# An antibody Fv against the acidic and aromatic face of CutA

How can an antibody cover hydrophobic side chains without leaving the charges between them unpaired? This site on the bacterial divalent-cation tolerance protein CutA posed that problem, with glutamates, aromatic rings and exposed backbone lying close together. Structures and binding effects were all computed, and none was measured experimentally.

Target sequence: MNFLEVQTTFSSREEAEKVCKALIEERLAACVNLYDTRSMYWWKGMIEEEGEVIAVFKTSEDKYDALSIKLKELHSYEIPMIVAVPIVKGSREYLSWLEESLEQGV

Starting Fv: VH: EVHLQQSGPELVKPGASVKMSCKTSGYDFLKIGIHWMKQSHGKSLEWIGGIQLSLGQTTYNQKFKVRATLTVGRSSSTAYMDLRSLTSEDSAVYYCVRMRNHQGKIEQVWGAGTTVTVSS VL: DIVLTQSPGSLTVSLGQRATISCRASESIGDTPNSFLHWYQQKPGQSPKLLIYRASRLAFGIPARFNGSGSGTDFALTINPVEADDVATYFCQQDSPTLDTFGGGTKLEIK

Here is the predicted structure of the unmutated complex.
């Protein structure tokens, strides 16, 4: 089984916690880590800066499409960043826990 | 919530300068671009330019670049616009606007406007 | 510079009727991250309020009776049905990385 870290950013911690809880409840991710971050990007000839919350989901490749669809549905951004990176190695006990956490529920 | 409080009305003579302010307040005064718009009575809006509050980086409509200067007071969370060499055509309401377009999310907060009247 | 031409300059309709406002751009406006068309409502004595962004998307809290359409150089705002609260001036706006421009406005009145 292939495991992924899936990342997105939210404009507020309140939104991040609400959306992330919903995704965990649906077993679309085993866990999520939330970090305060500073985002920088070009807009109208200037570098914009703002505080955001990055969410890093731990999930499996077979859950990605469902996770991504639900994220887009719940996200306040029109074109949210949703990117995945493979987990190339992890401890056996952790990866077993991750897999089991995705299988419990409806 | 973000709130923009603009300075009061100005009555000035032709050839003078005016400096107007836009104080930002709310939970998230961080590194936000403030843009300035001109609206002549009964007419459309014109974009003057914008300023990034954290770095003071500016962008201007070339039509206004010679006569407009955008600055920021970081400790007071206030954006300023200095408009020089005023004529009767500069009589207008001037708005400051917090504009955000991030990942397709567009959010705007408008100030109430500053009325400038240039008496001839 | 992109020039936006709105028509009509003013429009009088009955309550419950359909109002259509057009906005023509002097150059094509793409649905790309670099250039967009938006619509604003401005009631007397108030600052403008965003109605439609990226030609057709409703801003937060805007009722579905407002509809934006069009692409390229020809855009329209449709209000159906028109309600008394819609008495206002409506502007189209083009934004781009270097310049924002606005249409001349269309005043909507109820007869």
């Amino acid at each position: 089984m292939n495991f992924l870290e899936v990342q997105t950013t939210f404009s507020s911690r309140e939104e991040a916690e609400k959306v992330c809880k919903a995704l965990i409840e649906e077993r679309l991710a085993a866990c999520v880590n939330l970090y305060d971050t500073r985002s920088m990007y070009w807009w109208k000839g200037m570098i914009e800066e703002e505080g955001e919350v990055i969410a890093v989901f731990k999930t499996s490749e077979d859950k990605y499409d469902a996770l991504s669809i639900k994220l887009k549905e719940l996200h306040s951004y029109e074109i949210p960043m949703i990117v995945a990176v493979p987990i190339v190695k992890g401890s056996r006990e952790y990866l077993s826990w991750l897999e089991e956490s995705l299988e419990q529920g409806v | 919530e973000v709130h923009l409080q603009q300075s009061g009305p100005e009555l000035v003579k032709p050839g003078a300068s005016v400096k107007m302010s836009c104080k930002t307040s709310g939970y998230d005064f961080l590194k936000i671009g403030i843009h300035w718009m001109k609206q002549s009575h009964g007419k459309s809006l014109e974009w003057i330019g914008g300023i990034q509050l954290s770095l003071g980086q500016t962008t201007y409509n070339q039509k206004f670049k010679v006569r407009a200067t955008l600055t920021v007071g970081r400790s007071s969370s206030t954006a300023y616009m200095d408009l020089r060499s005023l004529t009767s055509e500069d009589s207008a309401v001037y708005y400051c606007v917090r504009m955000r377009n991030h990942q397709g999310k567009i959010e705007q907060v408008w100030g109430a406007g500053t009325t400038v009247t240039v008496s001839s | 510079d992109i020039v936006l031409t709105q028509s009509p300059g003013s429009l009088t309709v009955s309550l419950g009727q359909r109002a259509t406002i057009s906005c023509r751009a002097s150059e094509s406006i793409g649905d790309t991250p670099n250039s967009f068309l938006h619509w604003y409502q401005q009631k007397p004595g108030q600052s403008p309020k965003l109605l439609i962004y990226r030609a057709s998307r409703l801003a937060f809290g805007i009722p579905a009776r407002f509809n934006g359409s069009g692409s390229g150089t020809d855009f329209a705002l449709t209000i159906n049905p028109v309600e008394a609260d819609d008495v206002a001036t409506y502007f189209c706006q083009q934004d781009s990385p270097t310049l924002d421009t606005f249409g001349g406005g269309t005043k909507l009145e109820i007869k």

Numbering is sequential along each chain. Binder residues carry VH or VL, and residues without a prefix belong to the target. Each variant was compared with the parent sequence, the best design up to that point.

## The VH loops and the charged rim

VH Q57W with VH Q103A was predicted to destabilize the complex severely. In the parent, VH Q57 in CDR-H2 lay against M46 and hydrogen-bonded to the backbone of G45 and I47. VH Q103 in CDR-H3 hydrogen-bonded to T9 and the M81 backbone, touched Y77 and P80, and paired its main chain with E78 and I79. The variant could not be placed reliably, so lost amide bonds and tryptophan's bulk both remained possible causes.

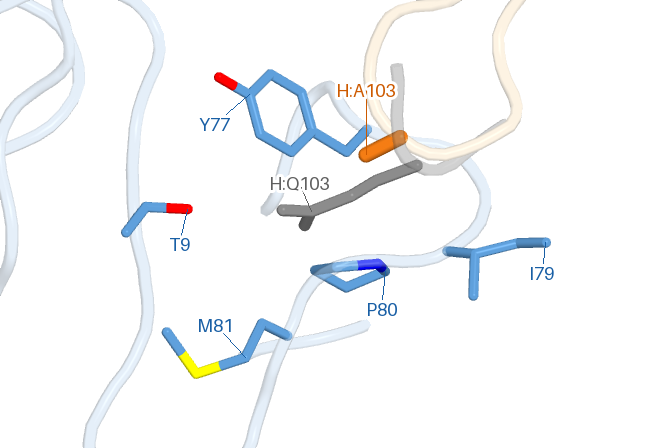
VH Q103A near T9, Y77, I79, P80 and M81, with the old side chain gray, the new one orange and target residues blue. Each close-up shows one of several predicted models, with close polar atoms joined by dashes; some don't hold up in repeat predictions, and the text doesn't count them.

With VH K31D and VH Q52N, the modelled interaction got weaker. VH K31 in CDR-H1 had sat near the like charge of R38, while VH Q52 grazed the stretch from M46 to E49. Reversing the charge might have eased repulsion, and the shorter amide might have lost reach, but the variant's position was too uncertain to tell.

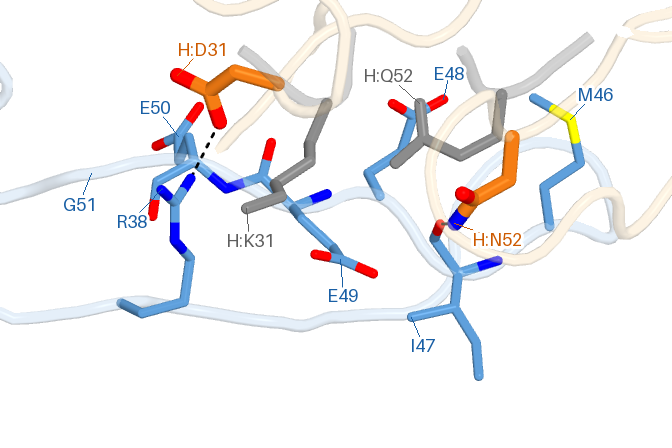
VH Q52N and VH K31D near R38 and the stretch from M46 to G51.

VL Y53R and VL D100E left the modelled interface about as good as before. At framework position VL 53, a hydrogen bond to E78 became a salt bridge with added packing. VL E100 in CDR-L3 kept the aspartate's salt bridge to K44 and also lay against that lysine. These and a few gains elsewhere brought no net benefit, perhaps because exposed ion pairs compete with water, and the parent was kept.

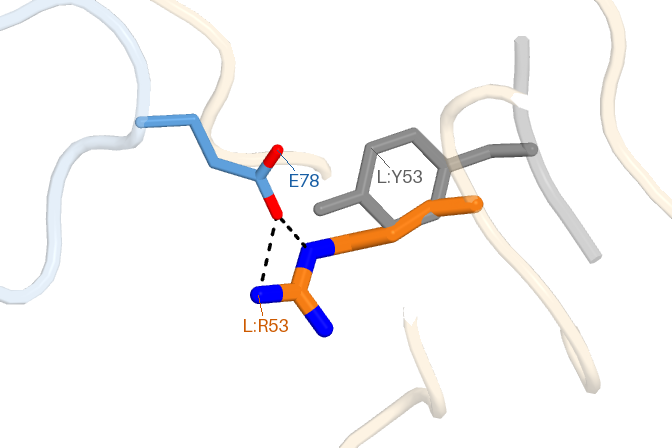
VL Y53R beside E78.

The modelled interface deteriorated sharply with VH G50S and VH G104Q. The glycines had only brushed the target, VH G50 at M46 and VH G104 at E78 and I79. No dependable binding geometry emerged. Glycine permits tight spaces and unusual backbone angles, which either position may have required.

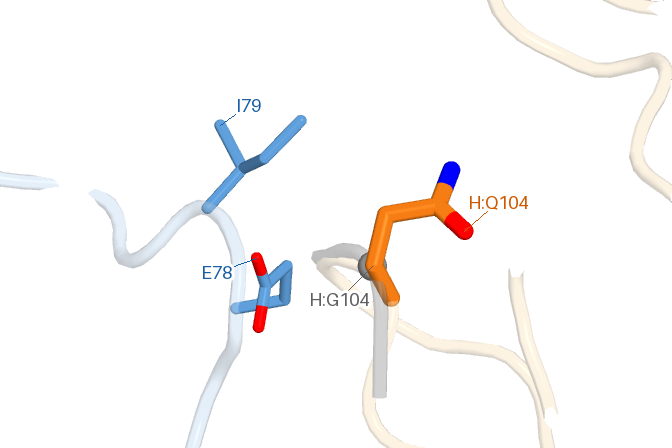
VH G104Q near E78 and I79.

## Around Y77 and M46

VH K105L with VL S96A was predicted to stabilize the complex. The CDR-H3 lysine had rested on S76 and Y77, whereas leucine touched only Y77, plausibly suiting the ring without bringing a charge. VL A96 lost the serine's backbone hydrogen bond to K44. Elsewhere, VH R100 gained a hydrogen bond to S11, while VL P97 lost its bond to G45 and VH H102 its packing on E50. The replacements' contributions could not be separated, and both entered the parent sequence.

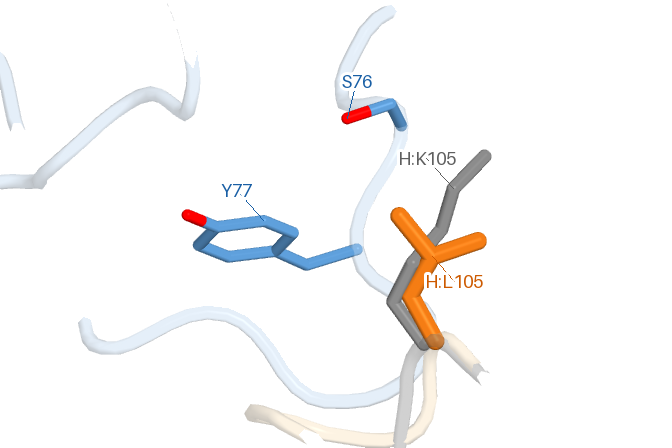
VH K105L beside S76 and Y77.

After VH I51F and VH S54G, the modelled interaction got much weaker. In CDR-H2, VH I51 had scarcely reached M46, and VH S54 had hydrogen-bonded to E49. The variant had no well-defined placement. Glycine removed the hydroxyl and may have loosened the loop, while phenylalanine may have distorted its packing.

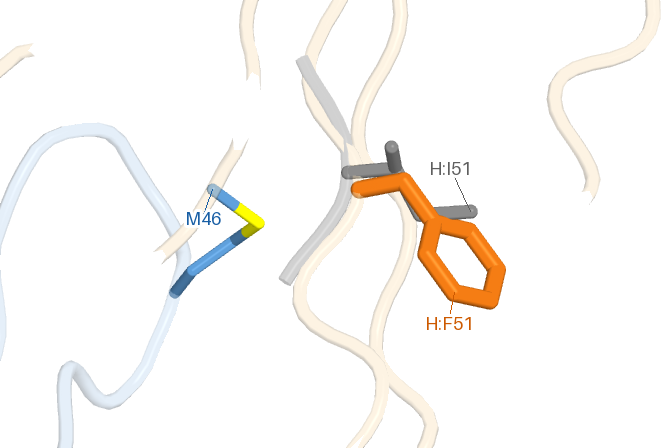
VH I51F near M46.

VH Q52V and VL R54N made the modelled interface deteriorate. Valine lay against M46 and E48 but gave up the glutamine's hydrogen bond to the I47 backbone. In CDR-L2, asparagine only skimmed E78, where arginine had formed a salt bridge. VH R100 also lost its hydrogen bonds to S11 and Y77. New contacts elsewhere apparently did not repay these polar losses.

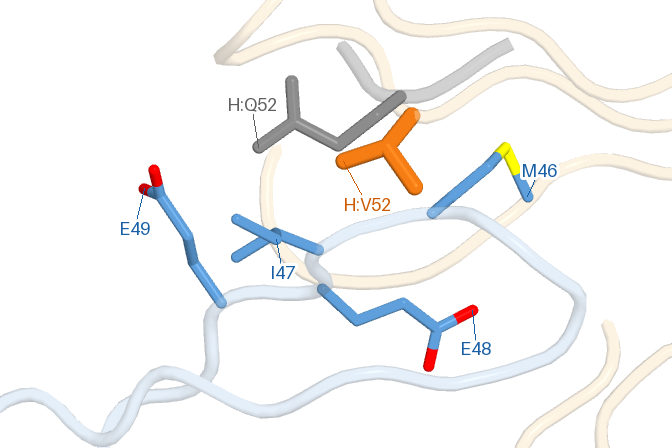
VH Q52V near M46, I47, E48 and E49.

A large destabilization was predicted for VH G33K with VH Q103T. VH G33 had made a backbone hydrogen bond to E48, an approach that may leave no room for lysine despite its complementary charge. Threonine probably lacked the reach of VH Q103 toward the M81 backbone. Both explanations stayed tentative because the variant's orientation was unresolved.

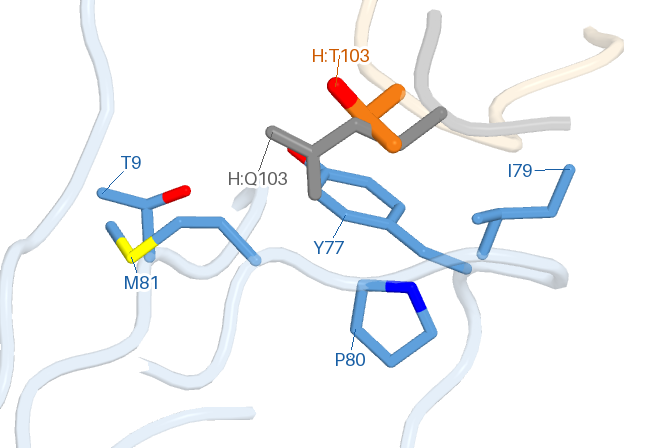
VH Q103T near T9, Y77, I79, P80 and M81, with the variant superimposed on the earlier design's pose.

## E78 and the strands around W43

The modelled interaction got stronger with VH L30D and VL R57S. VH L30 had made no persistent contact, and aspartate only approached R38, E49 and E50. In CDR-L2, serine exchanged the arginine's salt bridge and packing with E78 for a hydrogen bond. The contacts did not readily explain the gain, though E78 may not have needed another arginine besides VL R54. Both replacements were carried forward.

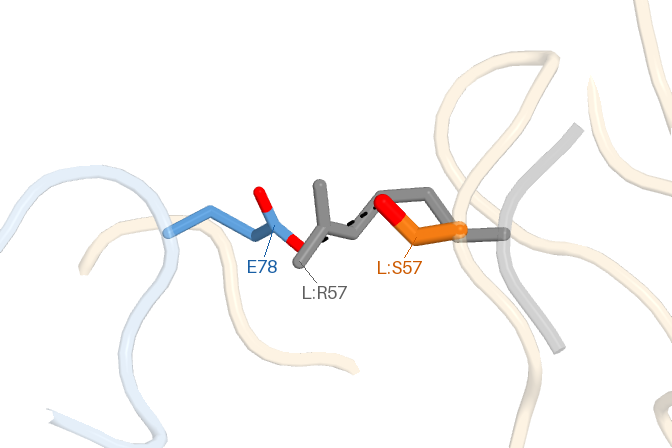
VL R57S beside E78.

VH G50Y combined with VH L105W was predicted to destabilize the complex greatly. Large rings replaced the glycine near M46 and the leucine on Y77, and no trustworthy arrangement was found. Either could have crowded the interface. Since serine at VH 50 had also accompanied a large loss, that position may have had little room for any side chain.

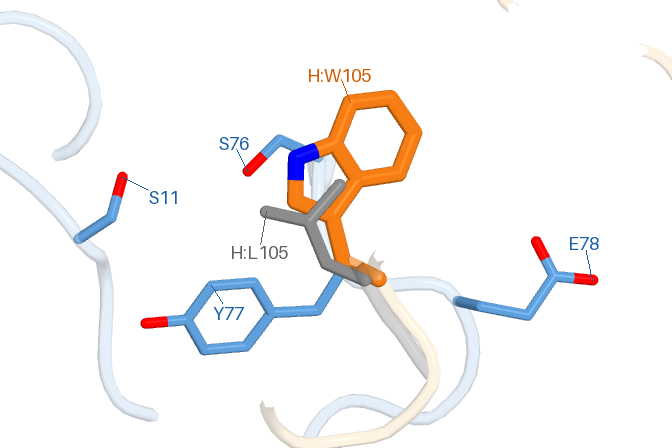
VH L105W near S11, S76, Y77 and E78.

With VH Q57M and VH M99I, the modelled interface improved. Methionine gave up the glutamine's hydrogen bond to the I47 backbone but spread across W42, M46 and I47. Its flexible, nonpolar chain plausibly fitted this patch better than the rigid tryptophan tried earlier. VH I99 kept the contact with W43. Elsewhere, VH Q103 regained its bond to T9, VL R54 formed a salt bridge with E78, and VH R100 added packing on Y77 but lost S11. The pair joined the parent sequence, with neither replacement tested alone.

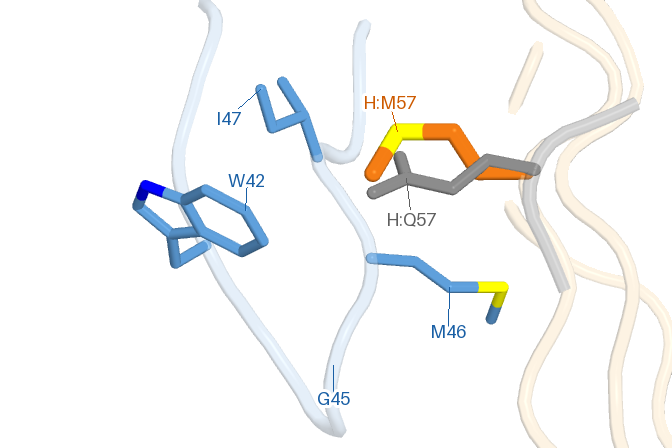
VH Q57M beside W42, G45, M46 and I47.

VH R100Q and VH N101Y made the modelled interaction far weaker. VH R100 had lain against E50 and Y77, forming a salt bridge with the former and a hydrogen bond with the latter, while VH N101 rested on W43. Neutral glutamine could not preserve the ion pair, and tyrosine added bulk, but the variant's placement was too doubtful to show which mattered.

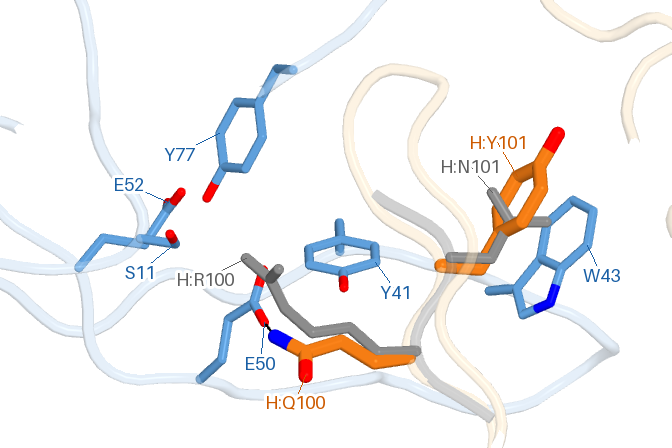
VH R100Q and VH N101Y near S11, Y41, W43, E50, E52 and Y77.

## Around I79 and R38

VH L55S with VL P33V had essentially no predicted effect on the stability of the complex. VH L55 had brushed I47, and VL P33 in CDR-L1 had touched I79. Neither new residue kept a lasting contact, and VH Q52 lost its packing on M46, suggesting that these contacts contributed little. The parent remained unchanged.

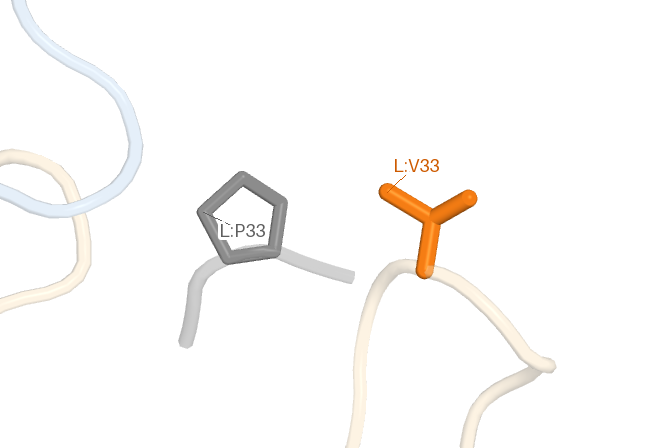
VL P33V, with the old binder superimposed on the new pose and no target residue close enough to draw.

The modelled interaction was about equally strong after VH K31D and VL N34F. VH D31 escaped the lysine's repulsion with R38 and made a backbone hydrogen bond to E49, but now faced that glutamate's like charge. VH D30 gained a salt bridge to R38, and VL F34 reached I79, where asparagine had made no stable contact. As in the earlier VH K31D variant, charge reversal brought no evident benefit, perhaps because it traded one repulsion for another. Neither replacement was retained.

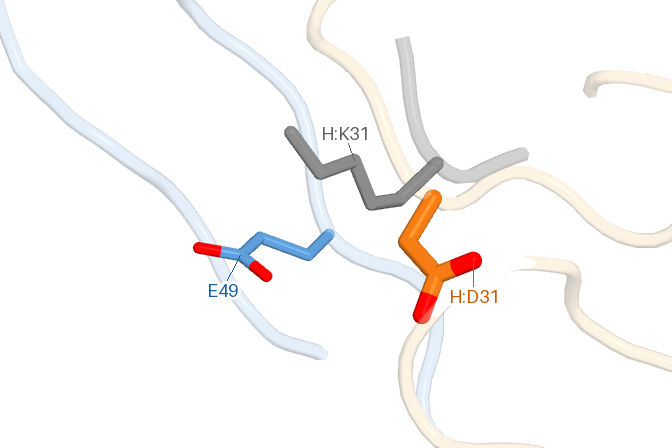
VH K31D beside E49.

For VH N101Y with VH Q103L, the modelled interface deteriorated greatly. Tyrosine still touched W43. Leucine preserved the Y77 contact and main-chain pairing with E78 and I79, but lost the hydrogen bonds to T9 and the M81 backbone, along with packing on P80 and M81. This suggested that the glutamine's amide mattered, although VH N101Y had also appeared in an earlier large loss and could have contributed.

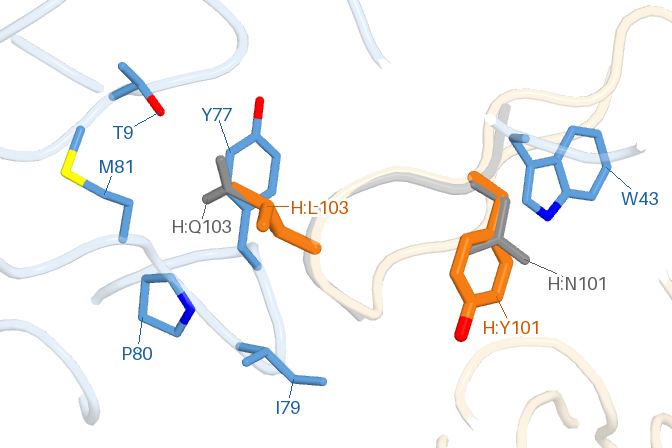
VH Q103L and VH N101Y near T9, W43, Y77, I79, P80 and M81.

## What this surface asked of a binder

The best design carried VH L30D, VH Q57M, VH M99I, VH K105L, VL R57S and VL S96A. Its modelled interface was confidently placed and greatly improved over the start.

Final Fv: VH: EVHLQQSGPELVKPGASVKMSCKTSGYDFDKIGIHWMKQSHGKSLEWIGGIQLSLGMTTYNQKFKVRATLTVGRSSSTAYMDLRSLTSEDSAVYYCVRIRNHQGLIEQVWGAGTTVTVSS VL: DIVLTQSPGSLTVSLGQRATISCRASESIGDTPNSFLHWYQQKPGQSPKLLIYRASSLAFGIPARFNGSGSGTDFALTINPVEADDVATYFCQQDAPTLDTFGGGTKLEIK

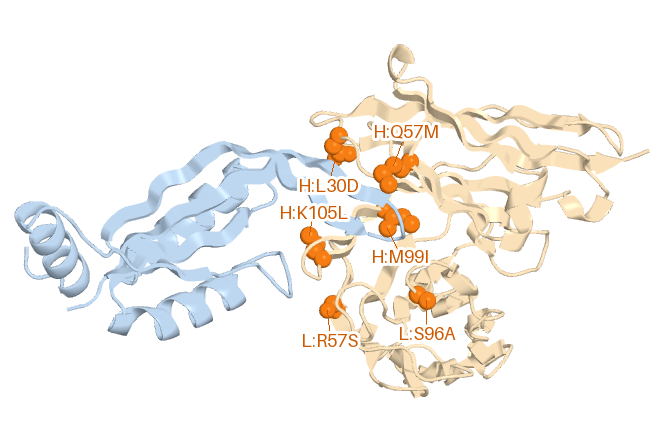
The final complex, with the target pale blue, the binder pale orange and side chains differing from the start as orange spheres.

Because replacements came in pairs, preferences at single positions remained inferences. The predictions favored a polar CDR-H3 core, with glutamine at VH 103 reaching T9 and the M81 backbone, arginine at VH 100 pairing with E50, and the unvaried VH H102 bonding to E52. Around it they favored medium-sized nonpolar side chains: VH M57 on W42, M46 and I47, VH I99 on W43, and VH L105 on Y77. Polar partners completed the interface, with VH Q52 at the I47 backbone, VL R54 and VL S57 at E78, and an acid at VL 100 facing K44.

Additional rim charge pairs brought no clear predicted gain. The predictions argued against replacing VH Q103, shortening VH Q52, filling the glycine positions VH 33, 50 and 104, or placing large rings at VH 51, 57, 101 and 105.